# Mutating a helical minibinder against a putative pre-16S rRNA nuclease

The starting design is an 85-residue minibinder that lays two helices against a putative pre-16S rRNA nuclease from Chloroflexota.

Target: MDPAGLPQGPLLALDLGNRRIGLAFGAAPGLPSVPLGFQERRSLREDVRRIVAVAKERGAMGLVVGMPYSLSGESGEQAALTRGFIKELSKHTDLPIHTVDERYTSVEAERLLREMGARPSRDKGSVDALAATLILERFWIQEGYRADDGSPGGD

Starting binder: NLKKIVDKQLKIAKEEIEKDVKEKGLDKEGIYNLINATVISFRRFFKRKAKEAKGKEEEFIKELKKLAKGMVKDFIKLAEELAKQ

Co-folded model of the target and the binder:
Amino acid sequence: MDPAGLPQGPLLALDLGNRRIGLAFGAAPGLPSVPLGFQERRSLREDVRRIVAVAKERGAMGLVVGMPYSLSGESGEQAALTRGFIKELSKHTDLPIHTVDERYTSVEAERLLREMGARPSRDKGSVDALAATLILERFWIQEGYRADDGSPGGD
Amino acid sequence: NLKKIVDKQLKIAKEEIEKDVKEKGLDKEGIYNLINATVISFRRFFKRKAKEAKGKEEEFIKELKKLAKGMVKDFIKLAEELAKQ
Repeated sequence: MDPAGLPQGPLLALDLGNRRIGLAFGAAPGLPSVPLGFQERRSLREDVRRIVAVAKERGAMGLVVGMPYSLSGESGEQAALTRGFIKELSKHTDLPIHTVDERYTSVEAERLLREMGARPSRDKGSVDALAATLILERFWIQEGYRADDGSPGGD
Repeated sequence: NLKKIVDKQLKIAKEEIEKDVKEKGLDKEGIYNLINATVISFRRFFKRKAKEAKGKEEEFIKELKKLAKGMVKDFIKLAEELAKQ
């Protein structure tokens, strides 16, 4: 569980959808993710340009993209579209691009919002942004990052 | 320390919410949904830190609970202020 070669600073997480891209920002490993709302999809090239601009503005040292694996055939198409998006991203930035298996993050985001009294079906952008925070959270946990909270940590 | 780190992240989150509300012209429901998403993210962080601290110093766990309570208060206040615009 050694994150050697992984960025230790700010990360921008993406939840790719057909109509919207949810965004979340993590300033340092293991800290709370901040939802950055969503972007409406326009074209592949324009979408990628806008993501790279956000990453630059925030000083992101890496990108984390949810990979929609599922047991159904539909996720195969979505995974292929996601790979195409990542390929286009890599043409416009030298930032490392990581993927996270996000099979249930959108369902979980909807559930969490409903528990808070929100109406996810009327505000799908908030679902997308929260899903992006779950993607980033999963990345932190999966990679074993330790938050810098002023404690000595494991040292 | 933990308080400083959390306060910094809360400031960033509040600024992002204010920016999104202004730029997107969110209505009352959109404001509360964005704030709810942010509160959920911070609550999940606090739950993870509490789980990691299980069996550790009681003072650290007390600090986590105090920070989480303050966070909820801050975001409720922000939601009410933004909804009045």

Binder helix 1 follows the target strand from Val34 to Phe38. Helix 2 rests Ile40 among target Leu112, Leu113, Met116 and Leu130, and sets Phe42 and Phe45 against the target loop around Pro32. All structures here are modelled, and every effect on binding is judged from a prediction model's rating of the interface, not from measurement.

## Phenylalanine 42 to methionine, phenylalanine 45 to glutamine, lysine 49 to arginine

The phenylalanines together cover target Leu31 and Pro32, while Lys49 pairs with target Asp149. Predicted affinity falls. The binder shifts, Met42 meets target Val34, Gln45 hydrogen-bonds to target Ser33, and Arg49 forms no salt bridge. The new polar contacts may not repay the lost aromatic cover.

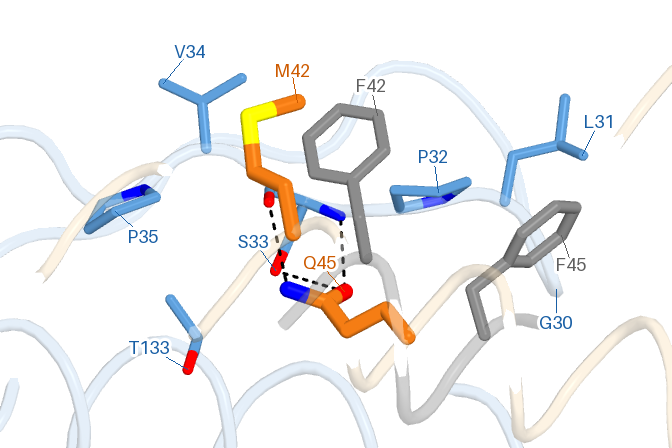
Phenylalanine 45 to glutamine and phenylalanine 42 to methionine, with old side chains gray, new ones orange, and target residues including Leu31, Pro32 and Ser33 blue. In every panel, a dashed line is a polar contact in that particular model; some don't hold up in repeat predictions, and the text doesn't count them.

## Glutamate 16 to arginine, asparagine 36 to tyrosine

Glu16 touches target Val34 and Leu36 and forms a salt bridge with Arg58; Asn36 touches target Met116. This candidate scores far below the start. Tyr36 adds target Ala118, but Arg16 puts a positive charge beside target Arg58, so repulsion probably contributes.

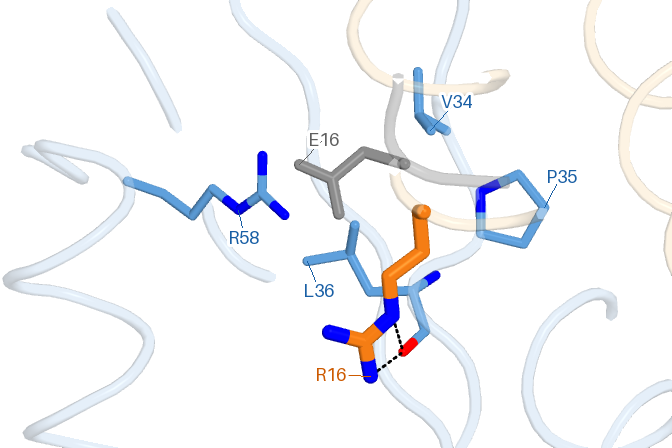
Glutamate 16 to arginine, near target Leu36 and Arg58.

## Glutamine 9 to lysine, aspartate 20 to leucine

Gln9 leans on target Leu31, and Asp20 grazes target Leu36 and Gly37. The candidate is expected to be a much weaker binder. It cannot be placed reliably on the target, leaving no contacts to explain why.

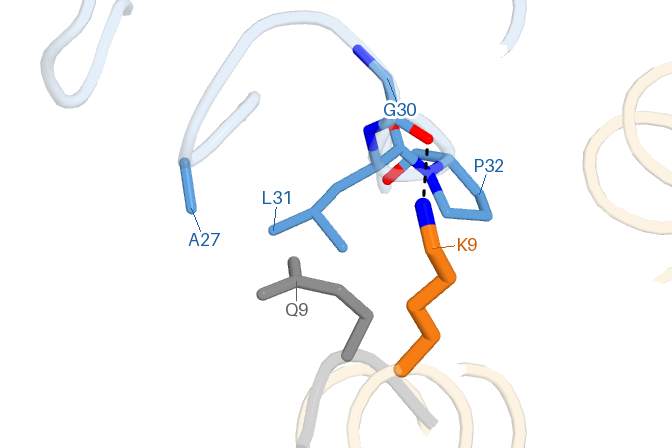
Glutamine 9 to lysine, near target Leu31 and Pro32.

## Arginine 43 to leucine, arginine 44 to serine

Arg43 skims target Met116, while Arg44 lies against target Leu134 and pairs with Glu137. Predicted affinity falls sharply, and no dependable arrangement emerges. Serine is probably too short and polar to replace arginine's packing, and lacks its charge.

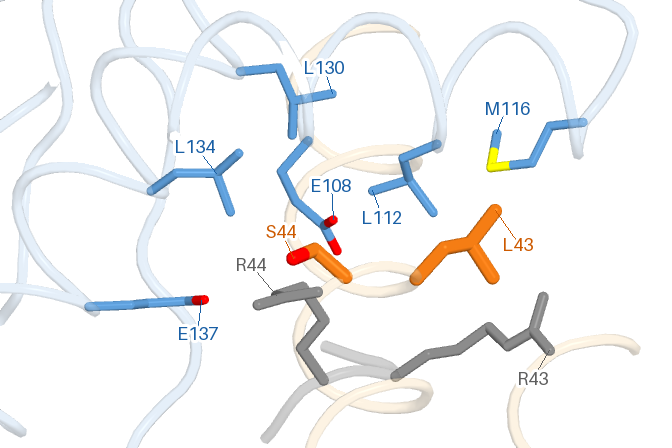
Arginine 44 to serine and arginine 43 to leucine, near target Met116, Leu134 and Glu137.

## Aspartate 20 to asparagine, lysine 24 to histidine

Asp20 hardly reaches the target strand, while Lys24 hydrogen-bonds to the backbone of target Phe38. The pair is predicted to boost binding greatly and is carried forward as the best design so far.

The binder shifts, and Asn20 hydrogen-bonds to the backbone of target Leu36 and Phe38. His24 keeps the Phe38 bond and also nestles against that residue. An amide both donates and accepts hydrogen bonds, which likely suits a strand edge better than a carboxylate, though neither mutation is tested alone.

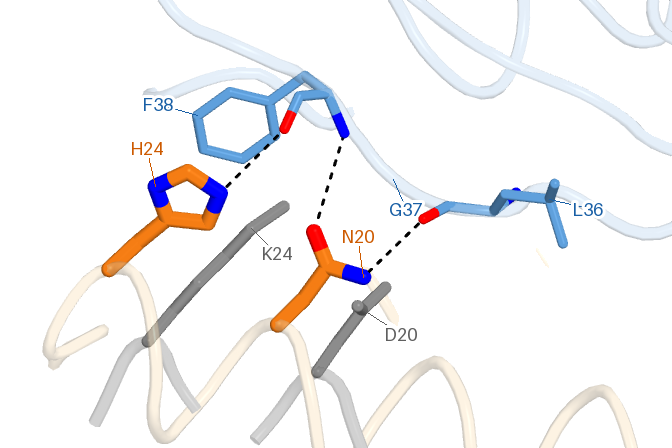
Lysine 24 to histidine and aspartate 20 to asparagine, along target Leu36, Gly37 and Phe38.

## Glutamine 9 to serine, glutamate 16 to phenylalanine

Gln9 now touches target Pro32; Glu16 contacts target Leu36 and pairs with Arg58. Predicted affinity is about unchanged, and neither mutation is kept. Ser9 still reaches the proline, and Phe16 lies against both of glutamate's partners, suggesting that packing can replace this salt bridge.

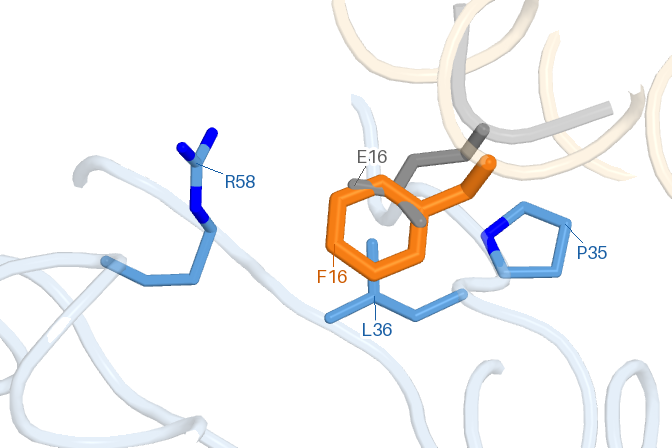
Glutamate 16 to phenylalanine, beside target Leu36 and Arg58.

## Asparagine 36 to tyrosine, threonine 38 to asparagine, arginine 43 to leucine

Asn36 and, faintly, Arg43 touch target Met116; Thr38 rests on target Pro35. The candidate is inferior by the score. Tyr36 adds target Ala118, Asn38 retains the proline contact, and Leu43 has no lasting partner. Looser packing at binder Ser41 and Phe42 may explain the decline.

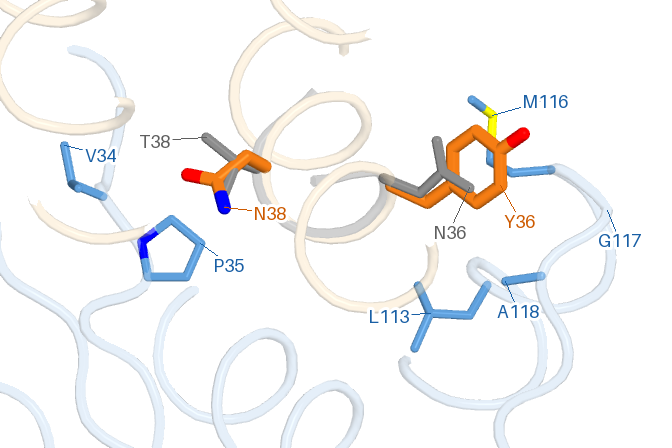
Asparagine 36 to tyrosine and threonine 38 to asparagine, near target Pro35, Met116 and Ala118.

## Isoleucine 12 to valine, asparagine 33 to phenylalanine, serine 41 to glutamine

Ile12 brushes target Val34 and Arg58, and Asn33 touches target Ala118. Ser41 sits against target Pro35 and Thr133, bonding to the Ser33 backbone. These mutations are predicted to diminish binding greatly.

Val12 remains peripheral, Phe33 reaches target Leu113, Pro120 and Ser126, and Gln41 bonds to target Thr133 instead. The binder shifts, and its Asn20 and His24 lose their bonds to target Phe38, perhaps pried away by the added bulk.

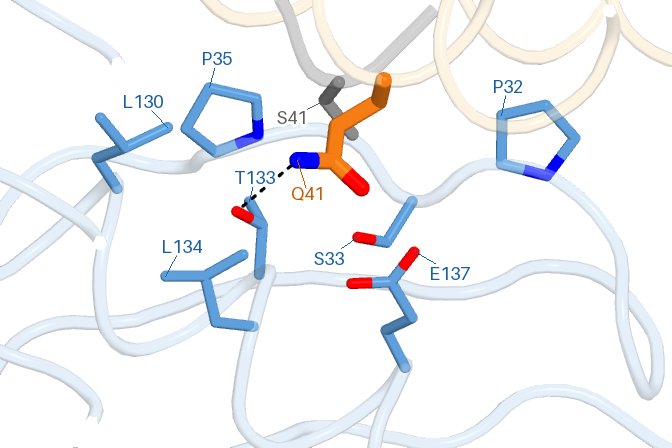
Serine 41 to glutamine, among target Ser33, Pro35 and Thr133.

## Asparagine 20 to leucine, glutamate 52 to histidine

Asn20 bonds to the target strand, whereas Glu52 has no stable partner. Predicted affinity falls steeply. His52 reaches target Asp148, and Leu20 touches target Leu36, but its side chain cannot hydrogen-bond. Binder His24 also loses its backbone bond, so a weakened hold on the strand is the likely cause.

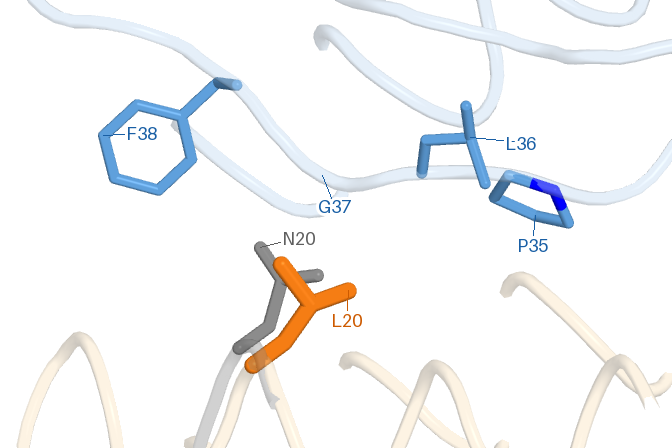
Asparagine 20 to leucine, beside target Leu36 and Phe38.

## Glutamine 9 to methionine, lysine 19 to alanine

Gln9 touches target Pro32, and Lys19 lies near the like-charged target Arg58. The candidate scores far below the best design so far. Met9 adds target Ala27 and Leu31, and Ala19 makes no lasting contact. Although binder Glu29 and Asn33 lose contacts elsewhere, the local changes do not explain the drop.

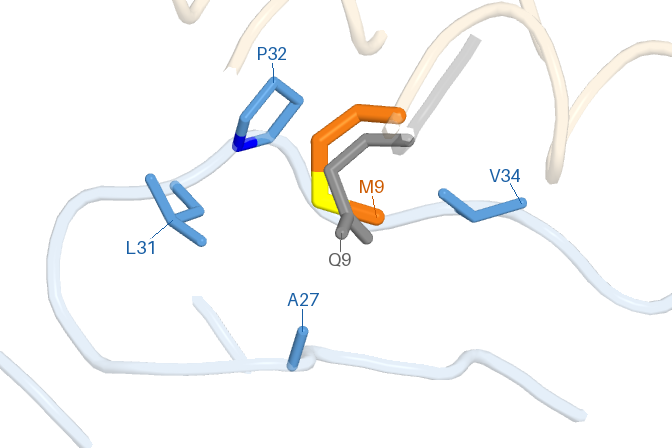
Glutamine 9 to methionine, near target Ala27, Leu31 and Pro32.

## Histidine 24 to methionine, glutamate 29 to tyrosine, arginine 48 to tyrosine

His24 holds target Phe38, Glu29 pairs with target Arg119, and Arg48 grazes target Leu31 and Glu137. The candidate scores about level and is not retained. In a shifted arrangement, Met24 and Tyr29 disengage, while Tyr48 meets target Arg146 and bonds to the Ala147 backbone. Gains and losses may cancel.

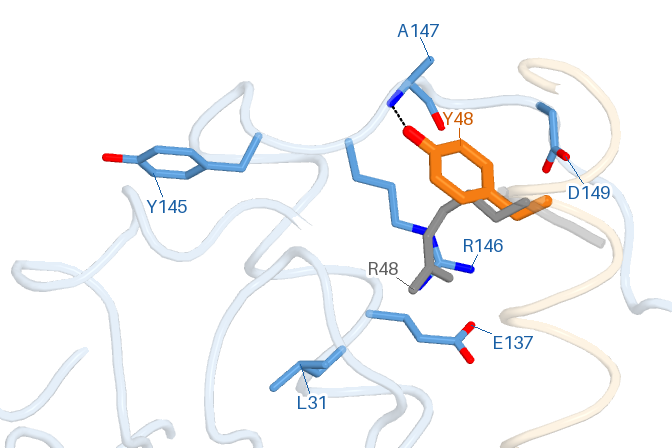
Arginine 48 to tyrosine, near target Arg146 and Ala147.

## Alanine 37 to tyrosine, arginine 48 to threonine

Ala37 lightly contacts target Pro35, Leu113, Ser126 and Leu130; Arg48 skims target Leu31 and Glu137. A far weaker binder is expected, and its placement is uncertain. Tyrosine may be too large for the space around alanine.

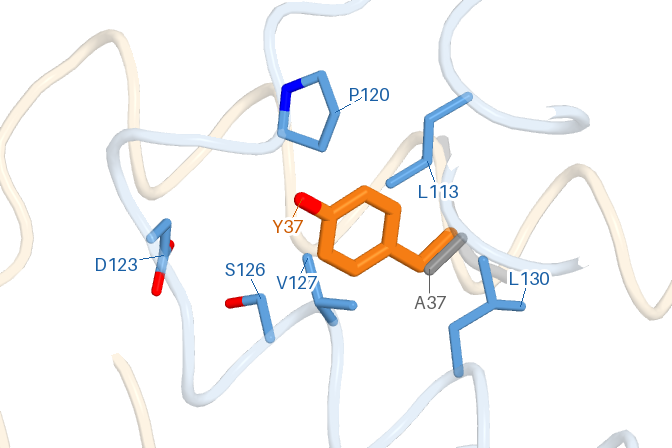
Alanine 37 to tyrosine, among target Leu113, Ser126 and Leu130.

## Phenylalanine 42 to leucine, phenylalanine 45 to proline

Between them, the rings cover target Leu31, Pro32 and Val34. This candidate is far inferior by the score. Both replacements retain only target Pro32. Reduced hydrophobic cover probably matters, and proline may also strain helix 2.

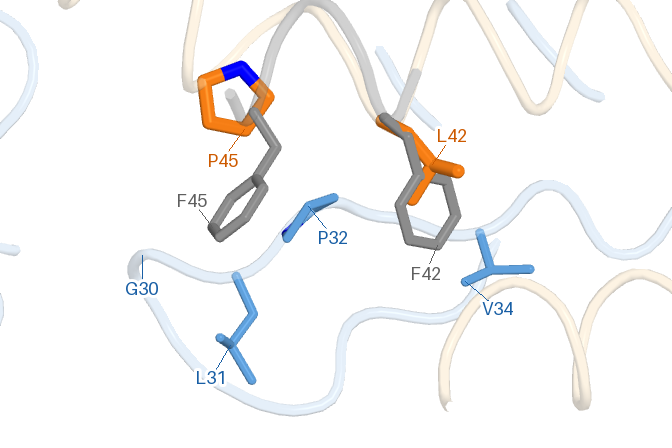
Phenylalanine 45 to proline and phenylalanine 42 to leucine, beside target Leu31, Pro32 and Val34.

## Alanine 13 to threonine, glutamate 16 to aspartate, serine 41 to glutamine

Ala13 grazes target Val34, Glu16 contacts target Leu36 and Arg58, and Ser41 bonds to target Ser33. Predicted affinity falls a long way. Thr13 changes little, Asp16 keeps only the salt bridge, and Gln41 bonds to target Thr133. The bonds to target Phe38 vanish, as in the earlier Gln41 candidate, casting suspicion on that shared mutation.

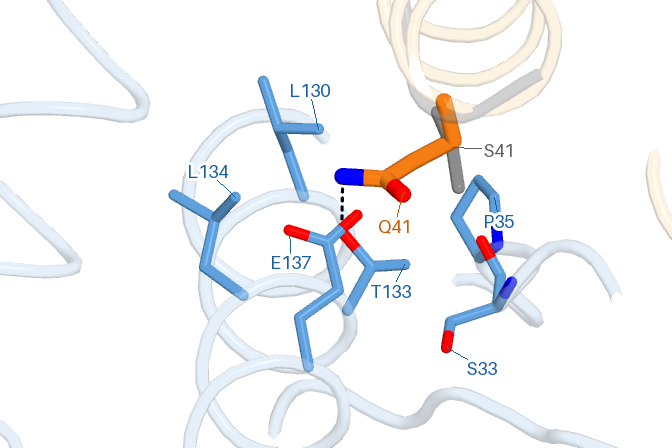
Serine 41 to glutamine, near target Ser33 and Thr133.

## Glutamate 16 to histidine, glutamate 29 to tyrosine, glutamate 52 to lysine

Glu16 pairs with target Arg58 and Glu29 with target Arg119, while Glu52 is unengaged. Predicted affinity rises, and all three mutations join the best design so far.

His16 stays against target Leu36, and Tyr29 lies along target Arg119 and Arg122. Lys52 forms salt bridges with target Asp148 and Asp149, despite nearby Arg146. Matching these acids plausibly helps, but its share is not isolated.

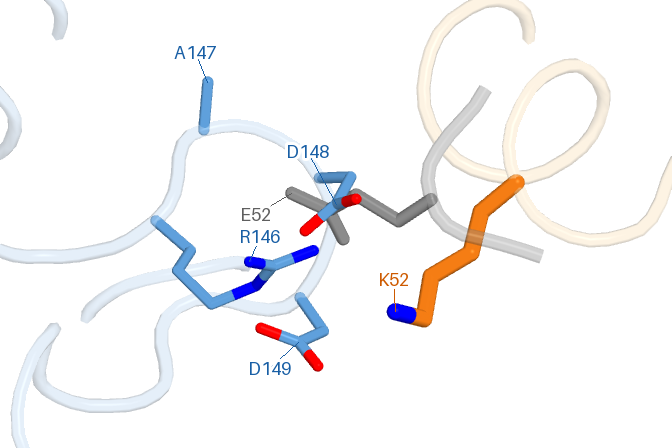
Glutamate 52 to lysine, beside target Arg146, Asp148 and Asp149.

## Lysine 19 to arginine, aspartate 27 to tryptophan, isoleucine 40 to leucine

Lys19 now pairs with target Glu57 and Asp27, in a binder loop, with target Arg122; Ile40 fills the hydrophobic patch. The mutations are predicted to diminish binding severely. The binder shifts, Arg19 and Trp27 disengage, and Leu40 loses target Leu113. Lost charge pairing and poorer fit could both contribute.

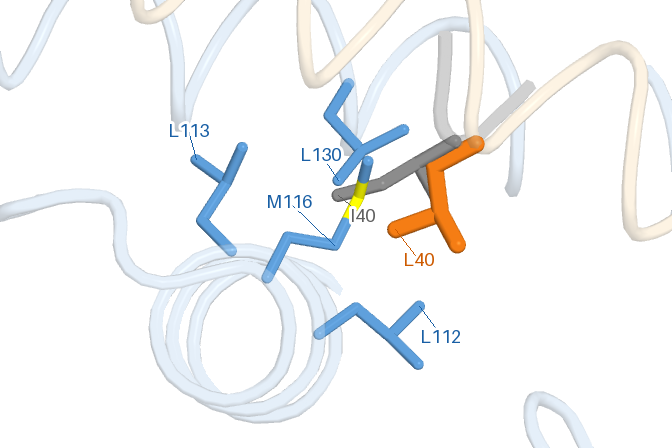
Isoleucine 40 to leucine, among target Leu112, Leu113, Met116 and Leu130.

## The final design and what this target wants

The best design overall carries Asn20 and His24 together with His16, Tyr29 and Lys52. It scores far above the start, with a confidently modelled interface.

Final binder: NLKKIVDKQLKIAKEHIEKNVKEHGLDKYGIYNLINATVISFRRFFKRKAKKAKGKEEEFIKELKKLAKGMVKDFIKLAEELAKQ

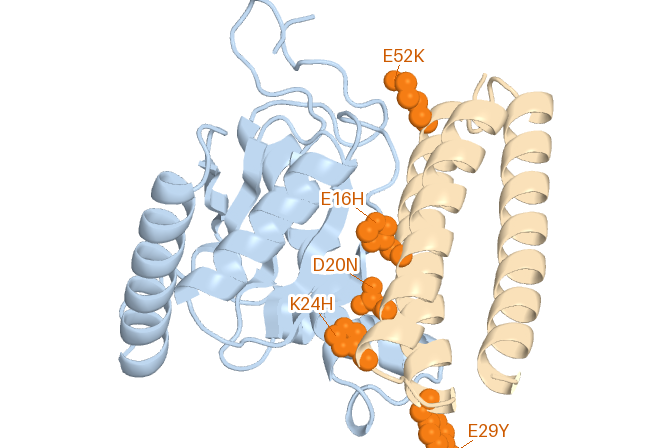
The final complex, with the target pale blue, the binder pale orange, and side chains that differ from the start as orange spheres.

Because mutations always come in groups, preferences at single positions remain inferences. On binder helix 1, the predictions favor hydrogen bonds to the target's Leu36 to Phe38 backbone, from Asn20 and the seemingly more replaceable His24. Position 16 accepts a ring against target Leu36.

On helix 2, they favor Ile40 in the hydrophobic patch, aromatic Phe42 and Phe45 over target Pro32, and small residues at 37 and 41. Positive Arg44 and Lys52 complement target Glu137, Asp148 and Asp149.

They disfavor candidates with leucine at binder position 20, arginine at 16, bulk at 37 or 41, or the loss of Arg44 or the paired phenylalanines.